# Mutational analysis of a minibinder against *Kandleria vitulina* single-stranded DNA-binding protein

The binder covers a surface of the target made mainly of β-strands, where exposed aromatic side chains lie among charged ones. It is a 65-residue minibinder that approaches this surface with a helix, several strands and a loop. All structures and binding changes described here are computed, not measured.

Target sequence: MTRKGDEMNSVELIGYIANDFEVKELKNEGHVLSLNVAVHHYQQTSFIPVVVWNRIAVNMGKYCQKGDKIGIVGYLKQDFYTSKDGKKHSRIVVVAISVEFLTPRDADDVFDEEWEECIEEKNIEE

Starting binder sequence: GNVLRLTESQYEELLDILFDFAEENDIHFSTIPRPFNEETGYDPVVLKFVKDGVEDYYVVEYRPD

Computed backbone of the complex, before any changes:
């Protein structure tokens, strides 16, 4: 079977959210979230930078935190930035197409009644 | 709003210009990739600038030459 001749670029990962993250709203451009995902292989861990947009990012902001396990389907892109010394640097990131939340919450829900109440109070304060 | 559309060669030239400008003016410049736009066939990217703690964002799109 012959494919078009266009590139193939697909990534599937399962790992753990490695850092605290914040969902940013870009004026008139939607929501974005950047994070590292820790992927374990034997005794080695790779930290894979991932960018997530819009509804997936908003849902991750609501339902995910550092240490949670997630599954990601996406593709690789080169990303560029200025380091603190002013020099151009690049990295390869995964742009997420889908994210599956893999951390079970049922046991935590039973013990987190006051935590849920605290969260509701913070939302109301807005 | 309209998004500036470029060939990949033009995008690379723009990045070189922006990195040089940012270095000369104490601006932190980075890109944030967006999902490929299958309707247009263009790759969208956000250009992020930070100067004196103020963040500004602009969008361009590019495709192969």
């Amino acid at each position: 079977m012959t494919r078009k001749g266009d590139e193939m670029n697909s990534v599937e990962l399962i790992g753990y959210i490695a850092n605290d993250f914040e969902v940013k709203e870009l004026k008139n451009e939607g929501h974005v979230l950047s994070l590292n995902v820790a992927v374990h292989h034997y005794q080695q861990t790779s930290f894979i930078p991932v960018v997530v947009w819009n509804r997936i990012a908003v849902n991750m902001g609501k339902y995910c935190q550092k240490g949670d396990k997630i599954g990601i389907v996406g593709y690789l892109k080169q990303d560029f930035y200025t380091s603190k010394d002013g020099k151009k640097h690049s990295r390869i990131v995964v742009v997420a197409i889908s994210v599956e939340f893999l951390t079970p919450r049922d046991a935590d829900d039973v013990f987190d009644e006051e935590w849920e109440e605290c969260i509701e109070e913070k939302n109301i304060e807005e | 709003g309209n998004v500036l559309r470029l060939t990949e060669s033009q995008y690379e030239e723009l990045l070189d210009i922006l990195f040089d400008f940012a270095e000369e003016n104490d601006i932190h410049f980075s890109t944030i990739p967006r999902p490929f736009n299958e309707e247009t066939g263009y790759d969208p990217v956000v250009l992020k600038f930070v100067k004196d703690g103020v963040e500004d964002y602009y969008v361009v799109e590019y495709r192969p030459d």

Every mutation is in the binder, and target residues are identified as such. Each design is built on and compared with the incumbent, the best design up to that point.

## The helix and strand beside target Phe80

According to the prediction, Asp16→Glu and Phe19→Tyr in the helix, with Phe29→Lys in strand 2, make the binder far worse at holding the target. In the starting design, Asp16 forms a salt bridge with target Lys88, Phe19 rests against target Phe80, Tyr81, Thr82 and Lys88, and the Phe29 backbone pairs with target Thr82. The variant cannot be placed reliably, so which interaction suffers is unknown.

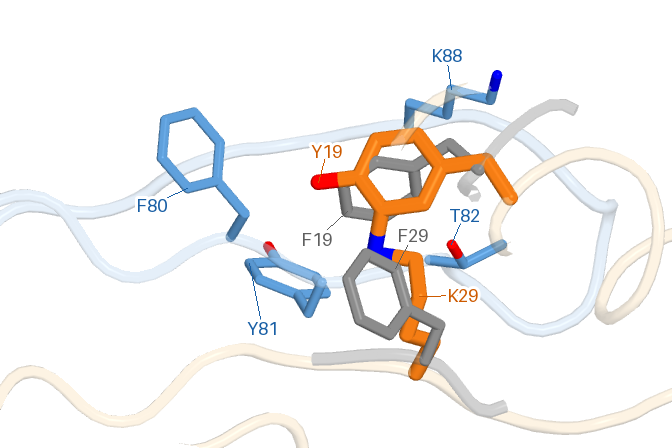
Phe19→Tyr and Phe29→Lys near target Phe80, Tyr81, Thr82 and Lys88, with old side chains gray, new ones orange and target residues blue. Each close-up shows one of several predicted models, with close polar atoms joined by dashes; the text counts only contacts that most of the models share.

The variant with Phe19→Gln, Phe29→Asp and Ser30→Phe is expected to bind much less avidly than the incumbent. Two aromatic residues turn polar, while a bulky ring replaces the small strand 2 serine that touches target Tyr81. No dependable pose emerges, though lost nonpolar packing and crowding are both plausible causes.

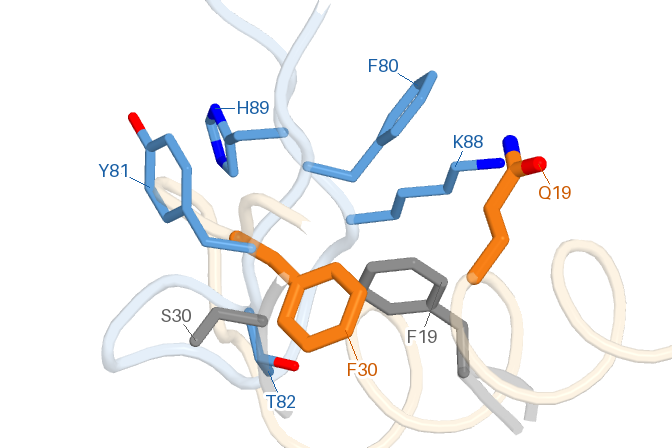
Phe19→Gln and Ser30→Phe, overlaid on the earlier design's pose, near target Phe80, Tyr81, Thr82 and Lys88.

With Thr31→Met and Ile32→Glu in strand 2, predicted affinity decreases. Thr31 hydrogen-bonds to target Asp79 and the Phe80 backbone, and Ile32 lies against target Trp53. The new pose is uncertain, but methionine lacks threonine's hydroxyl, and a carboxylate is probably a poor partner for a tryptophan face.

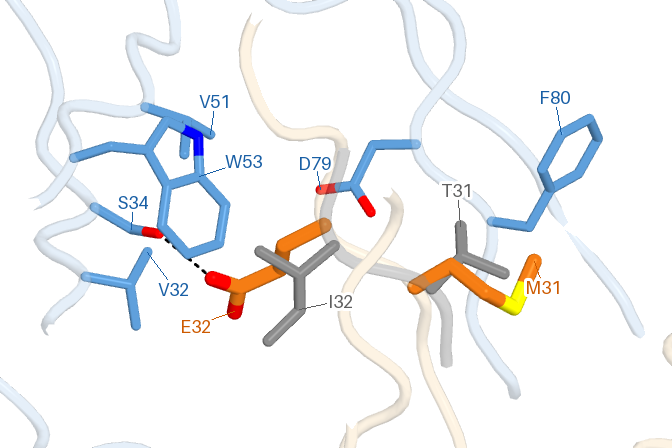
Thr31→Met and Ile32→Glu near target Val51, Trp53, Asp79 and Phe80.

## The loop after strand 2 and the flanking contacts

The prediction has Arg34→Met and Pro35→Gly in the loop, with Asp43→Glu in strand 3, weakening the binder's hold. Arg34 forms a salt bridge with target Glu29 and lies on Trp53, Pro35 covers target Trp53 and Val95, and Asp43 pairs with target Lys77. Glycine may loosen the loop, but without a reliable pose no single mutation can be blamed.

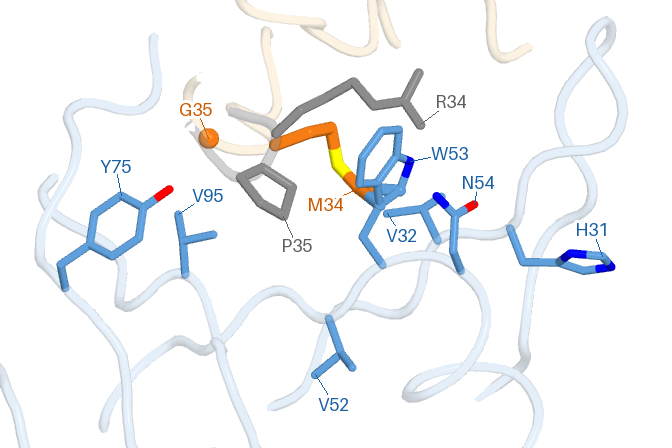
Arg34→Met and Pro35→Gly near target Trp53, Tyr75 and Val95.

The variant combining Phe19→Met with Val59→Lys in strand 4 is predicted to bind about as well as the incumbent, which stays. Met19 still reaches target Thr82 and Lys88 but loses Phe80 and Tyr81. Lys59 keeps valine's contact with target Glu29 and adds a salt bridge to it, while binder Asp20 gains one with target Lys88. The new charge pairs may offset the reduced packing.

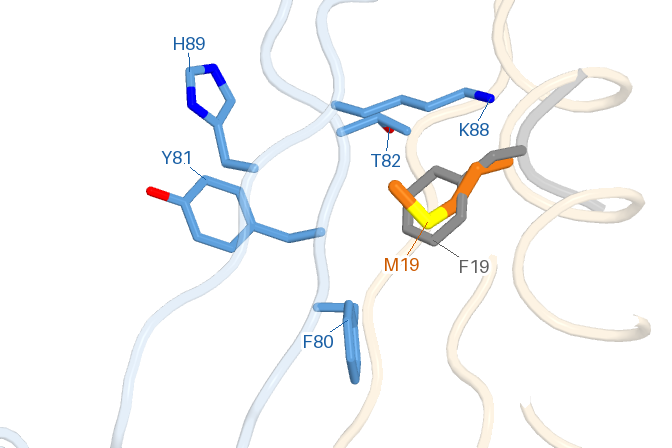
Phe19→Met near target Phe80, Tyr81, Thr82 and Lys88.

Phe19→Glu together with Arg34→Ile lowers predicted affinity. A charge now occupies the helix position facing target Phe80 and Tyr81, and a short, branched side chain replaces the arginine that reaches target Glu29. Either could be costly, but the variant's placement is too uncertain to tell.

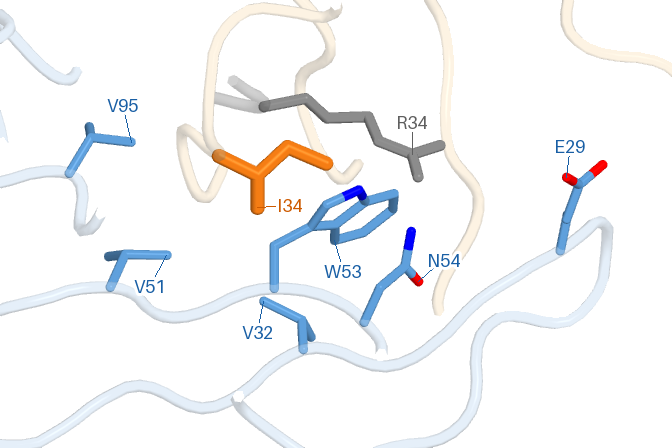
Arg34→Ile near target Glu29, Val51, Trp53 and Val95.

According to the prediction, His28→Arg in strand 2 and Phe36→Met in the loop leave the binder no better or worse at holding the target, and neither is kept. His28 only grazes target Thr82 and Ser83, whereas arginine hydrogen-bonds to the Ser83 backbone and meets Lys84. Met36 retains the bond to target Tyr75, which uses the binder's backbone. Contacts with target Val93 and Leu26 lapse elsewhere, perhaps cancelling any gain.

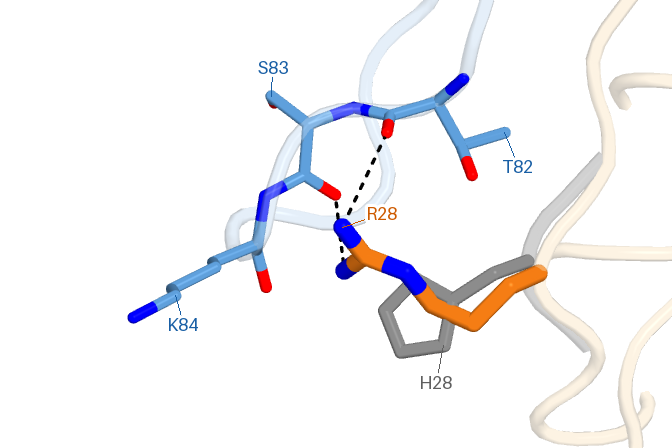
His28→Arg near target Thr82, Ser83 and Lys84.

## The region facing target Trp53 and Asp79

The variant with Asp16→Leu and Pro33→His, at the end of strand 2, is expected to bind far more avidly, and it becomes the incumbent. Leu16 gives up the salt bridge and scarcely reaches target Lys88. His33 loses proline's packing on target Val93 and Val95, keeps the Trp53 backbone bond and Lys77 contact, and hydrogen-bonds to target Asp79 through both backbone and side chain. Binder Phe36 and Glu38 also meet target Arg3. Proline has no backbone NH to donate, so the new bonds are a plausible source of the gain, although Leu16 may contribute.

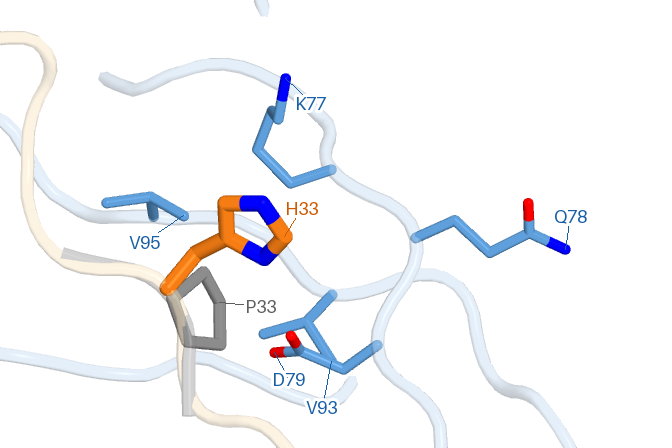
Pro33→His near target Lys77, Asp79, Val93 and Val95.

With Ile32→Ser, His33→Pro and Asp43→Glu, predicted affinity falls sharply. Serine offers target Trp53 little nonpolar surface, proline cannot make histidine's bonds to target Asp79, and glutamate lengthens a side chain paired with target Lys4 and Lys77. No credible pose remains. The starting design has one despite its Pro33, so that reversal is probably not the whole explanation.

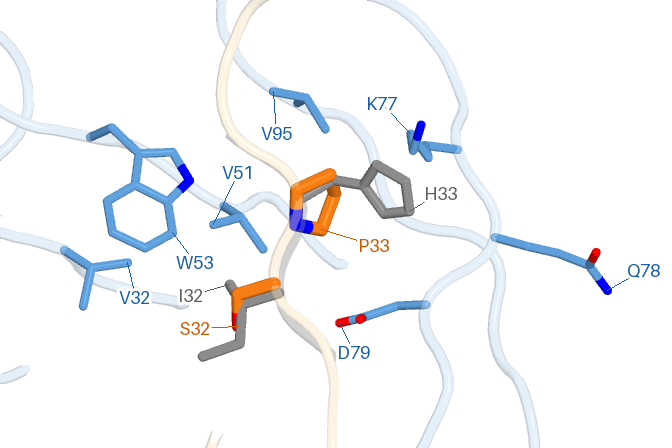
His33→Pro and Ile32→Ser near target Val51, Trp53, Lys77 and Asp79.

Ile32→Leu and Arg34→Ala are predicted to make the binder much worse at holding the target. Residue 32 shifts from target Trp53 to Val51. Ala34 still touches Trp53 but loses every contact with target Glu29, and binder Glu38 parts from target Arg3. Thinner coverage of the tryptophan is one possible cause.

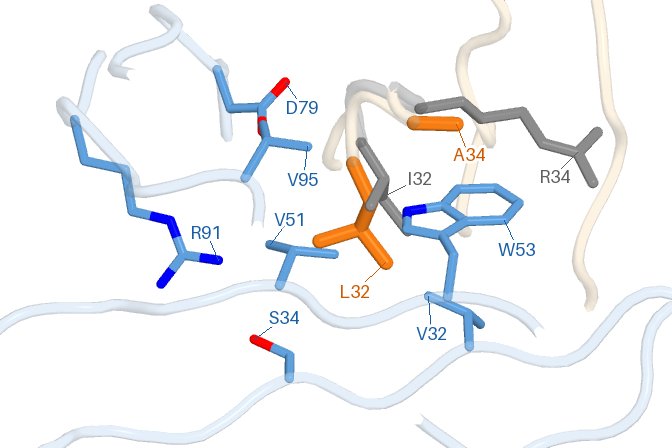
Arg34→Ala and Ile32→Leu near target Val51, Trp53 and Val95.

The Thr31→Met, Arg34→Trp variant is expected to bind much less avidly than the incumbent. It removes the hydroxyl beside target Asp79 and puts a rigid ring where a flexible chain lies along target Trp53. As with the earlier Met31 design, the pose is unresolved, and the two mutations cannot be separated.

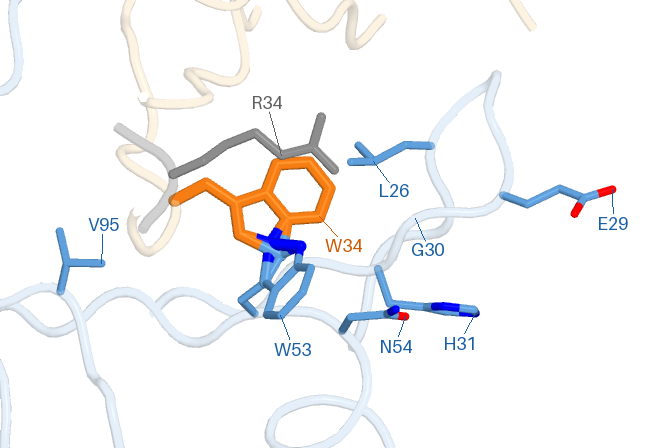
Arg34→Trp near target Leu26, Glu29 and Trp53.

With Glu23→Lys in the helix, Ile27→Val in the loop after it and Pro35→Asn, predicted affinity increases, and all three are carried forward. Residues 23 and 27 remain marginal, brushing target Gly86 and Thr82 respectively. Asn35 trades proline's packing on target Trp53 and Val95 for a hydrogen bond to the Ala96 backbone. Binder Phe36 gains target Met1, while Ile32 loses target Trp53 and Glu38 loses target Arg3. An amide suits an exposed strand backbone, making Asn35 a likely but unproven contributor.

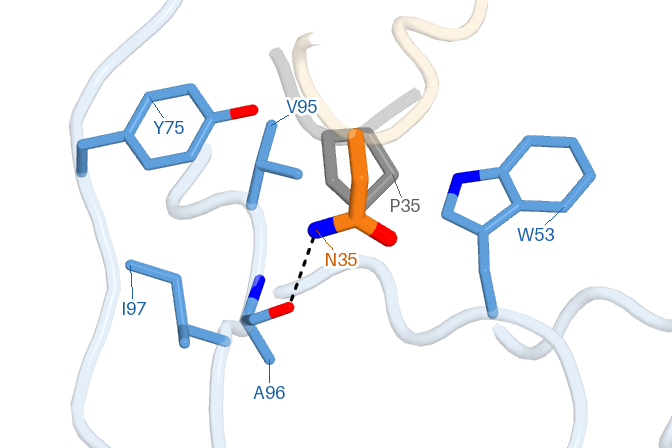
Pro35→Asn near target Trp53, Val95, Ala96 and Ile97.

## The helix face and the binder's sheet

According to the prediction, Leu15→Phe in the helix and Ser30→Thr greatly weaken the binder's hold. Phe15 keeps leucine's contact with target Phe80 and adds Lys88, while Thr30 touches target Tyr81 as serine does. Binder Phe19, however, leaves target Phe80 and Tyr81 and meets Lys87. The larger residue at 15 may push its neighbor off the aromatic patch.

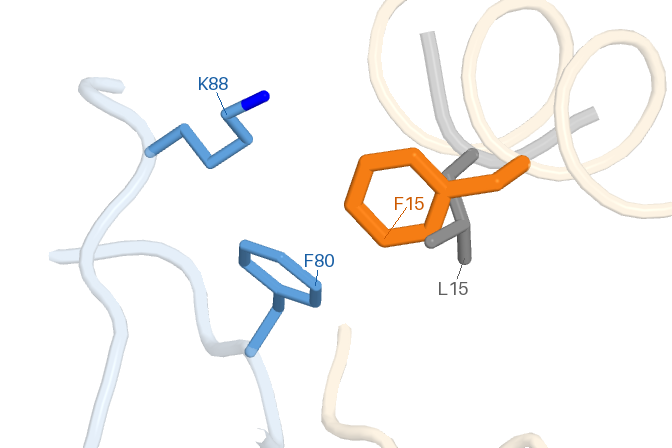
Leu15→Phe near target Phe80 and Lys88.

The variant with His28→Ile, His33→Ala and Phe36→Glu is predicted to bind far less avidly than the incumbent. Ile28 drops a hydrogen bond that histidine now makes to the target Thr82 backbone. Ala33 keeps both backbone bonds but loses the side-chain bond to target Asp79, and Glu36 holds target Tyr75 but loses Met1. These backbone bonds persist and binder Thr31 and Ile32 gain packing, which suggests that the replaced side chains themselves matter.

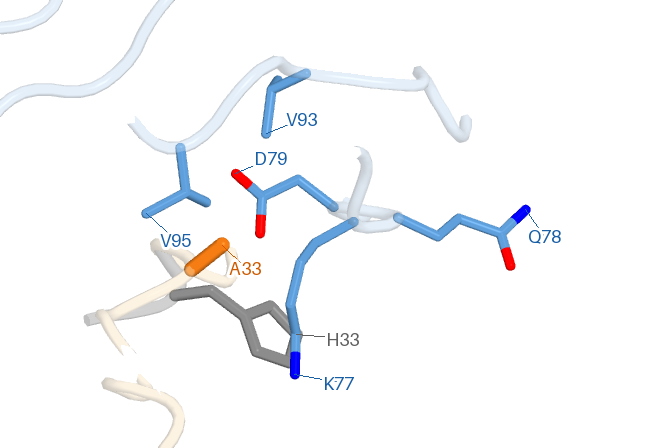
His33→Ala near target Lys77, Gln78 and Asp79.

Arg34→Ser with Glu55→Met in strand 4 reduces predicted affinity steeply. Ser34 stays against target Trp53 and gains a backbone bond to Tyr75, but loses the salt bridge to Glu29. Met55 makes no lasting contact where glutamate pairs with target Lys24, and contacts with target Met1 and Leu26 also disappear. Losing two charge pairs without adding packing could explain the drop.

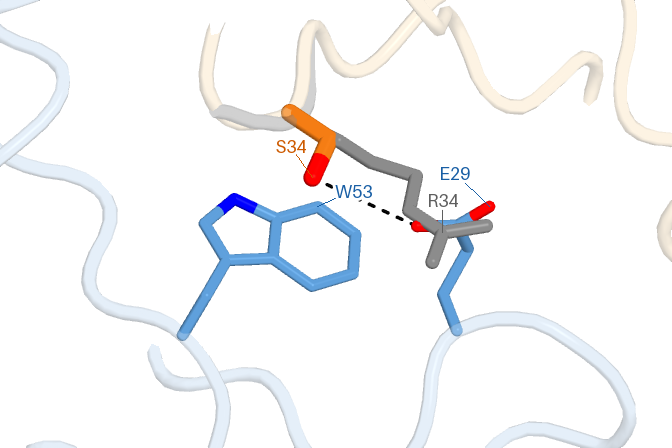
Arg34→Ser near target Glu29 and Trp53.

The prediction makes the binder far worse at holding the target with Lys48→Glu in strand 3 and Glu55→Leu. Lys48 sits near the like charge of target Lys24, so reversing it might seem helpful, but Leu55 removes that lysine's existing partner. The variant has no trustworthy pose, and Glu48 apparently does not stand in for Glu55.

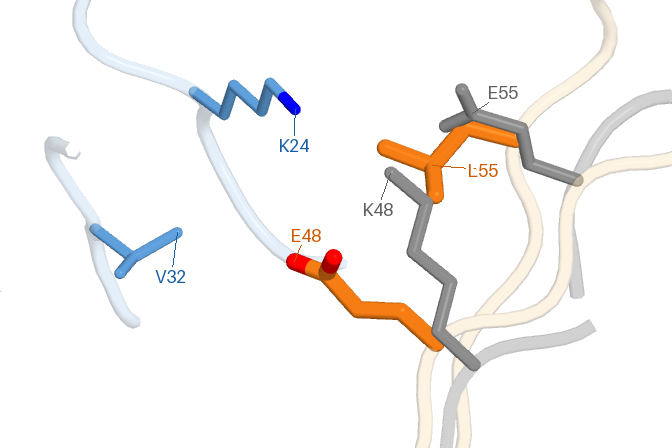
Lys48→Glu and Glu55→Leu near target Lys24 and Val32.

## Strand 2 and its adjoining loop

The His28→Gln, Arg34→Met variant is predicted to bind more avidly, and it replaces the incumbent. Gln28 loses the hydrogen bond to target Thr82 and only skims Thr82 and Lys84. Met34 gives up the salt bridge with target Glu29, stays on Trp53 and bonds through its backbone to Tyr75, while binder Ile32 returns to Trp53. Ser34 makes the same contacts in a design that fares poorly, so methionine's longer nonpolar chain or the retained Glu55 may be the difference. Met34 also appears in an earlier unfavorable design with Gly35 and Glu43, so its value may depend on its neighbors.

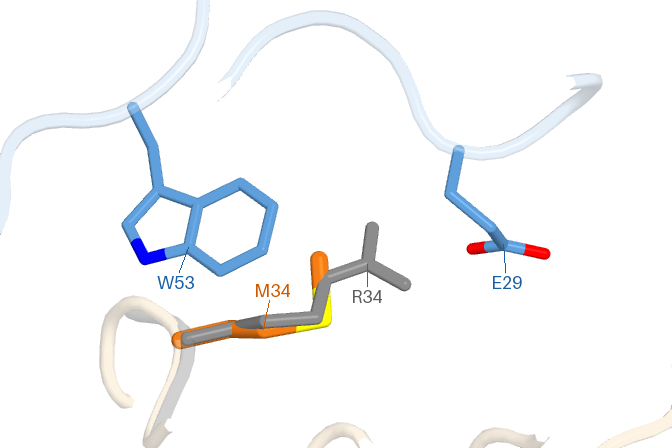
Arg34→Met near target Glu29 and Trp53.

With Phe29→Ile, Ile32→Val and the loop mutation Gly41→Arg, predicted affinity decreases greatly. Ile29 preserves the backbone pairing with target Thr82, Val32 adds target Val51 to its Trp53 contact, and Arg41 reaches target Lys4 where glycine has no stable contact. Binder Tyr62 loses its hydrogen bond to target Lys77. Arg41 may be repelled by the lysine, but the contacts do not readily explain so large a drop.

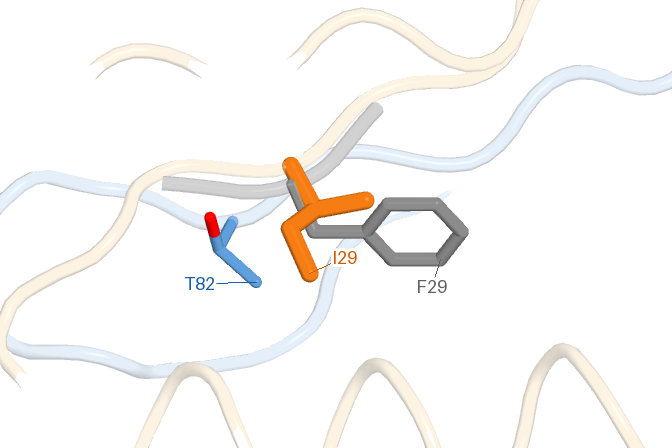
Phe29→Ile near target Thr82.

## What the target wants from a binder

The best design carries Asp16→Leu, Glu23→Lys, Ile27→Val, His28→Gln, Pro33→His, Arg34→Met and Pro35→Asn. Its interface is modelled with confidence, and it is predicted to bind far better than the starting design.

Final binder sequence: GNVLRLTESQYEELLLILFDFAKENDVQFSTIHMNFNEETGYDPVVLKFVKDGVEDYYVVEYRPD

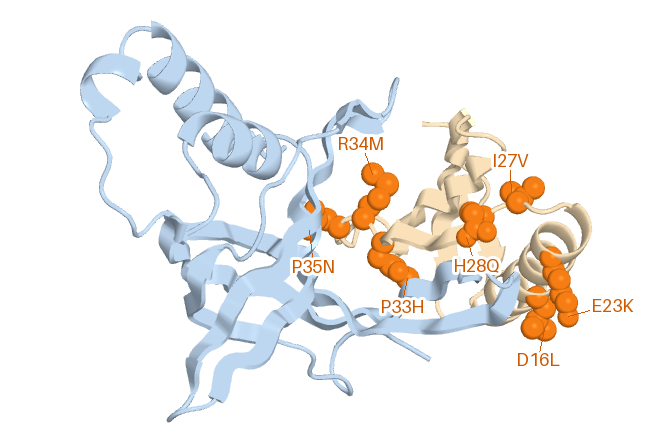
The whole final complex, with the target pale blue, the binder pale orange and side chains that differ from the start as orange spheres.

Because every design changes more than one residue, preferences at single positions remain inferences. The predictions favor a binder strand whose backbone pairs with target Phe80 and Thr82, with Phe29 and a small Ser30 retained, and with Thr31 and His33 offering hydrogen bonds to target Asp79. They favor leucine at 15 and a hydrophobic residue at 19 on the Phe80 side, and Ile32 with a long, flexible residue such as Met34 over target Trp53. Asn35 supplies an amide for the target Ala96 backbone.

At the margins, the favored designs keep Asp43 and Tyr62 on target Lys77 and Glu55 on target Lys24, whereas the salt bridges from binder positions 16 and 34 appear dispensable. The predictions disfavor combinations that enlarge residue 15 or 30, make 19, 29 or 32 polar, remove the hydrogen-bonding side chains at 31 or 33, put a very small or bulky residue at 34, or take the acid from 55.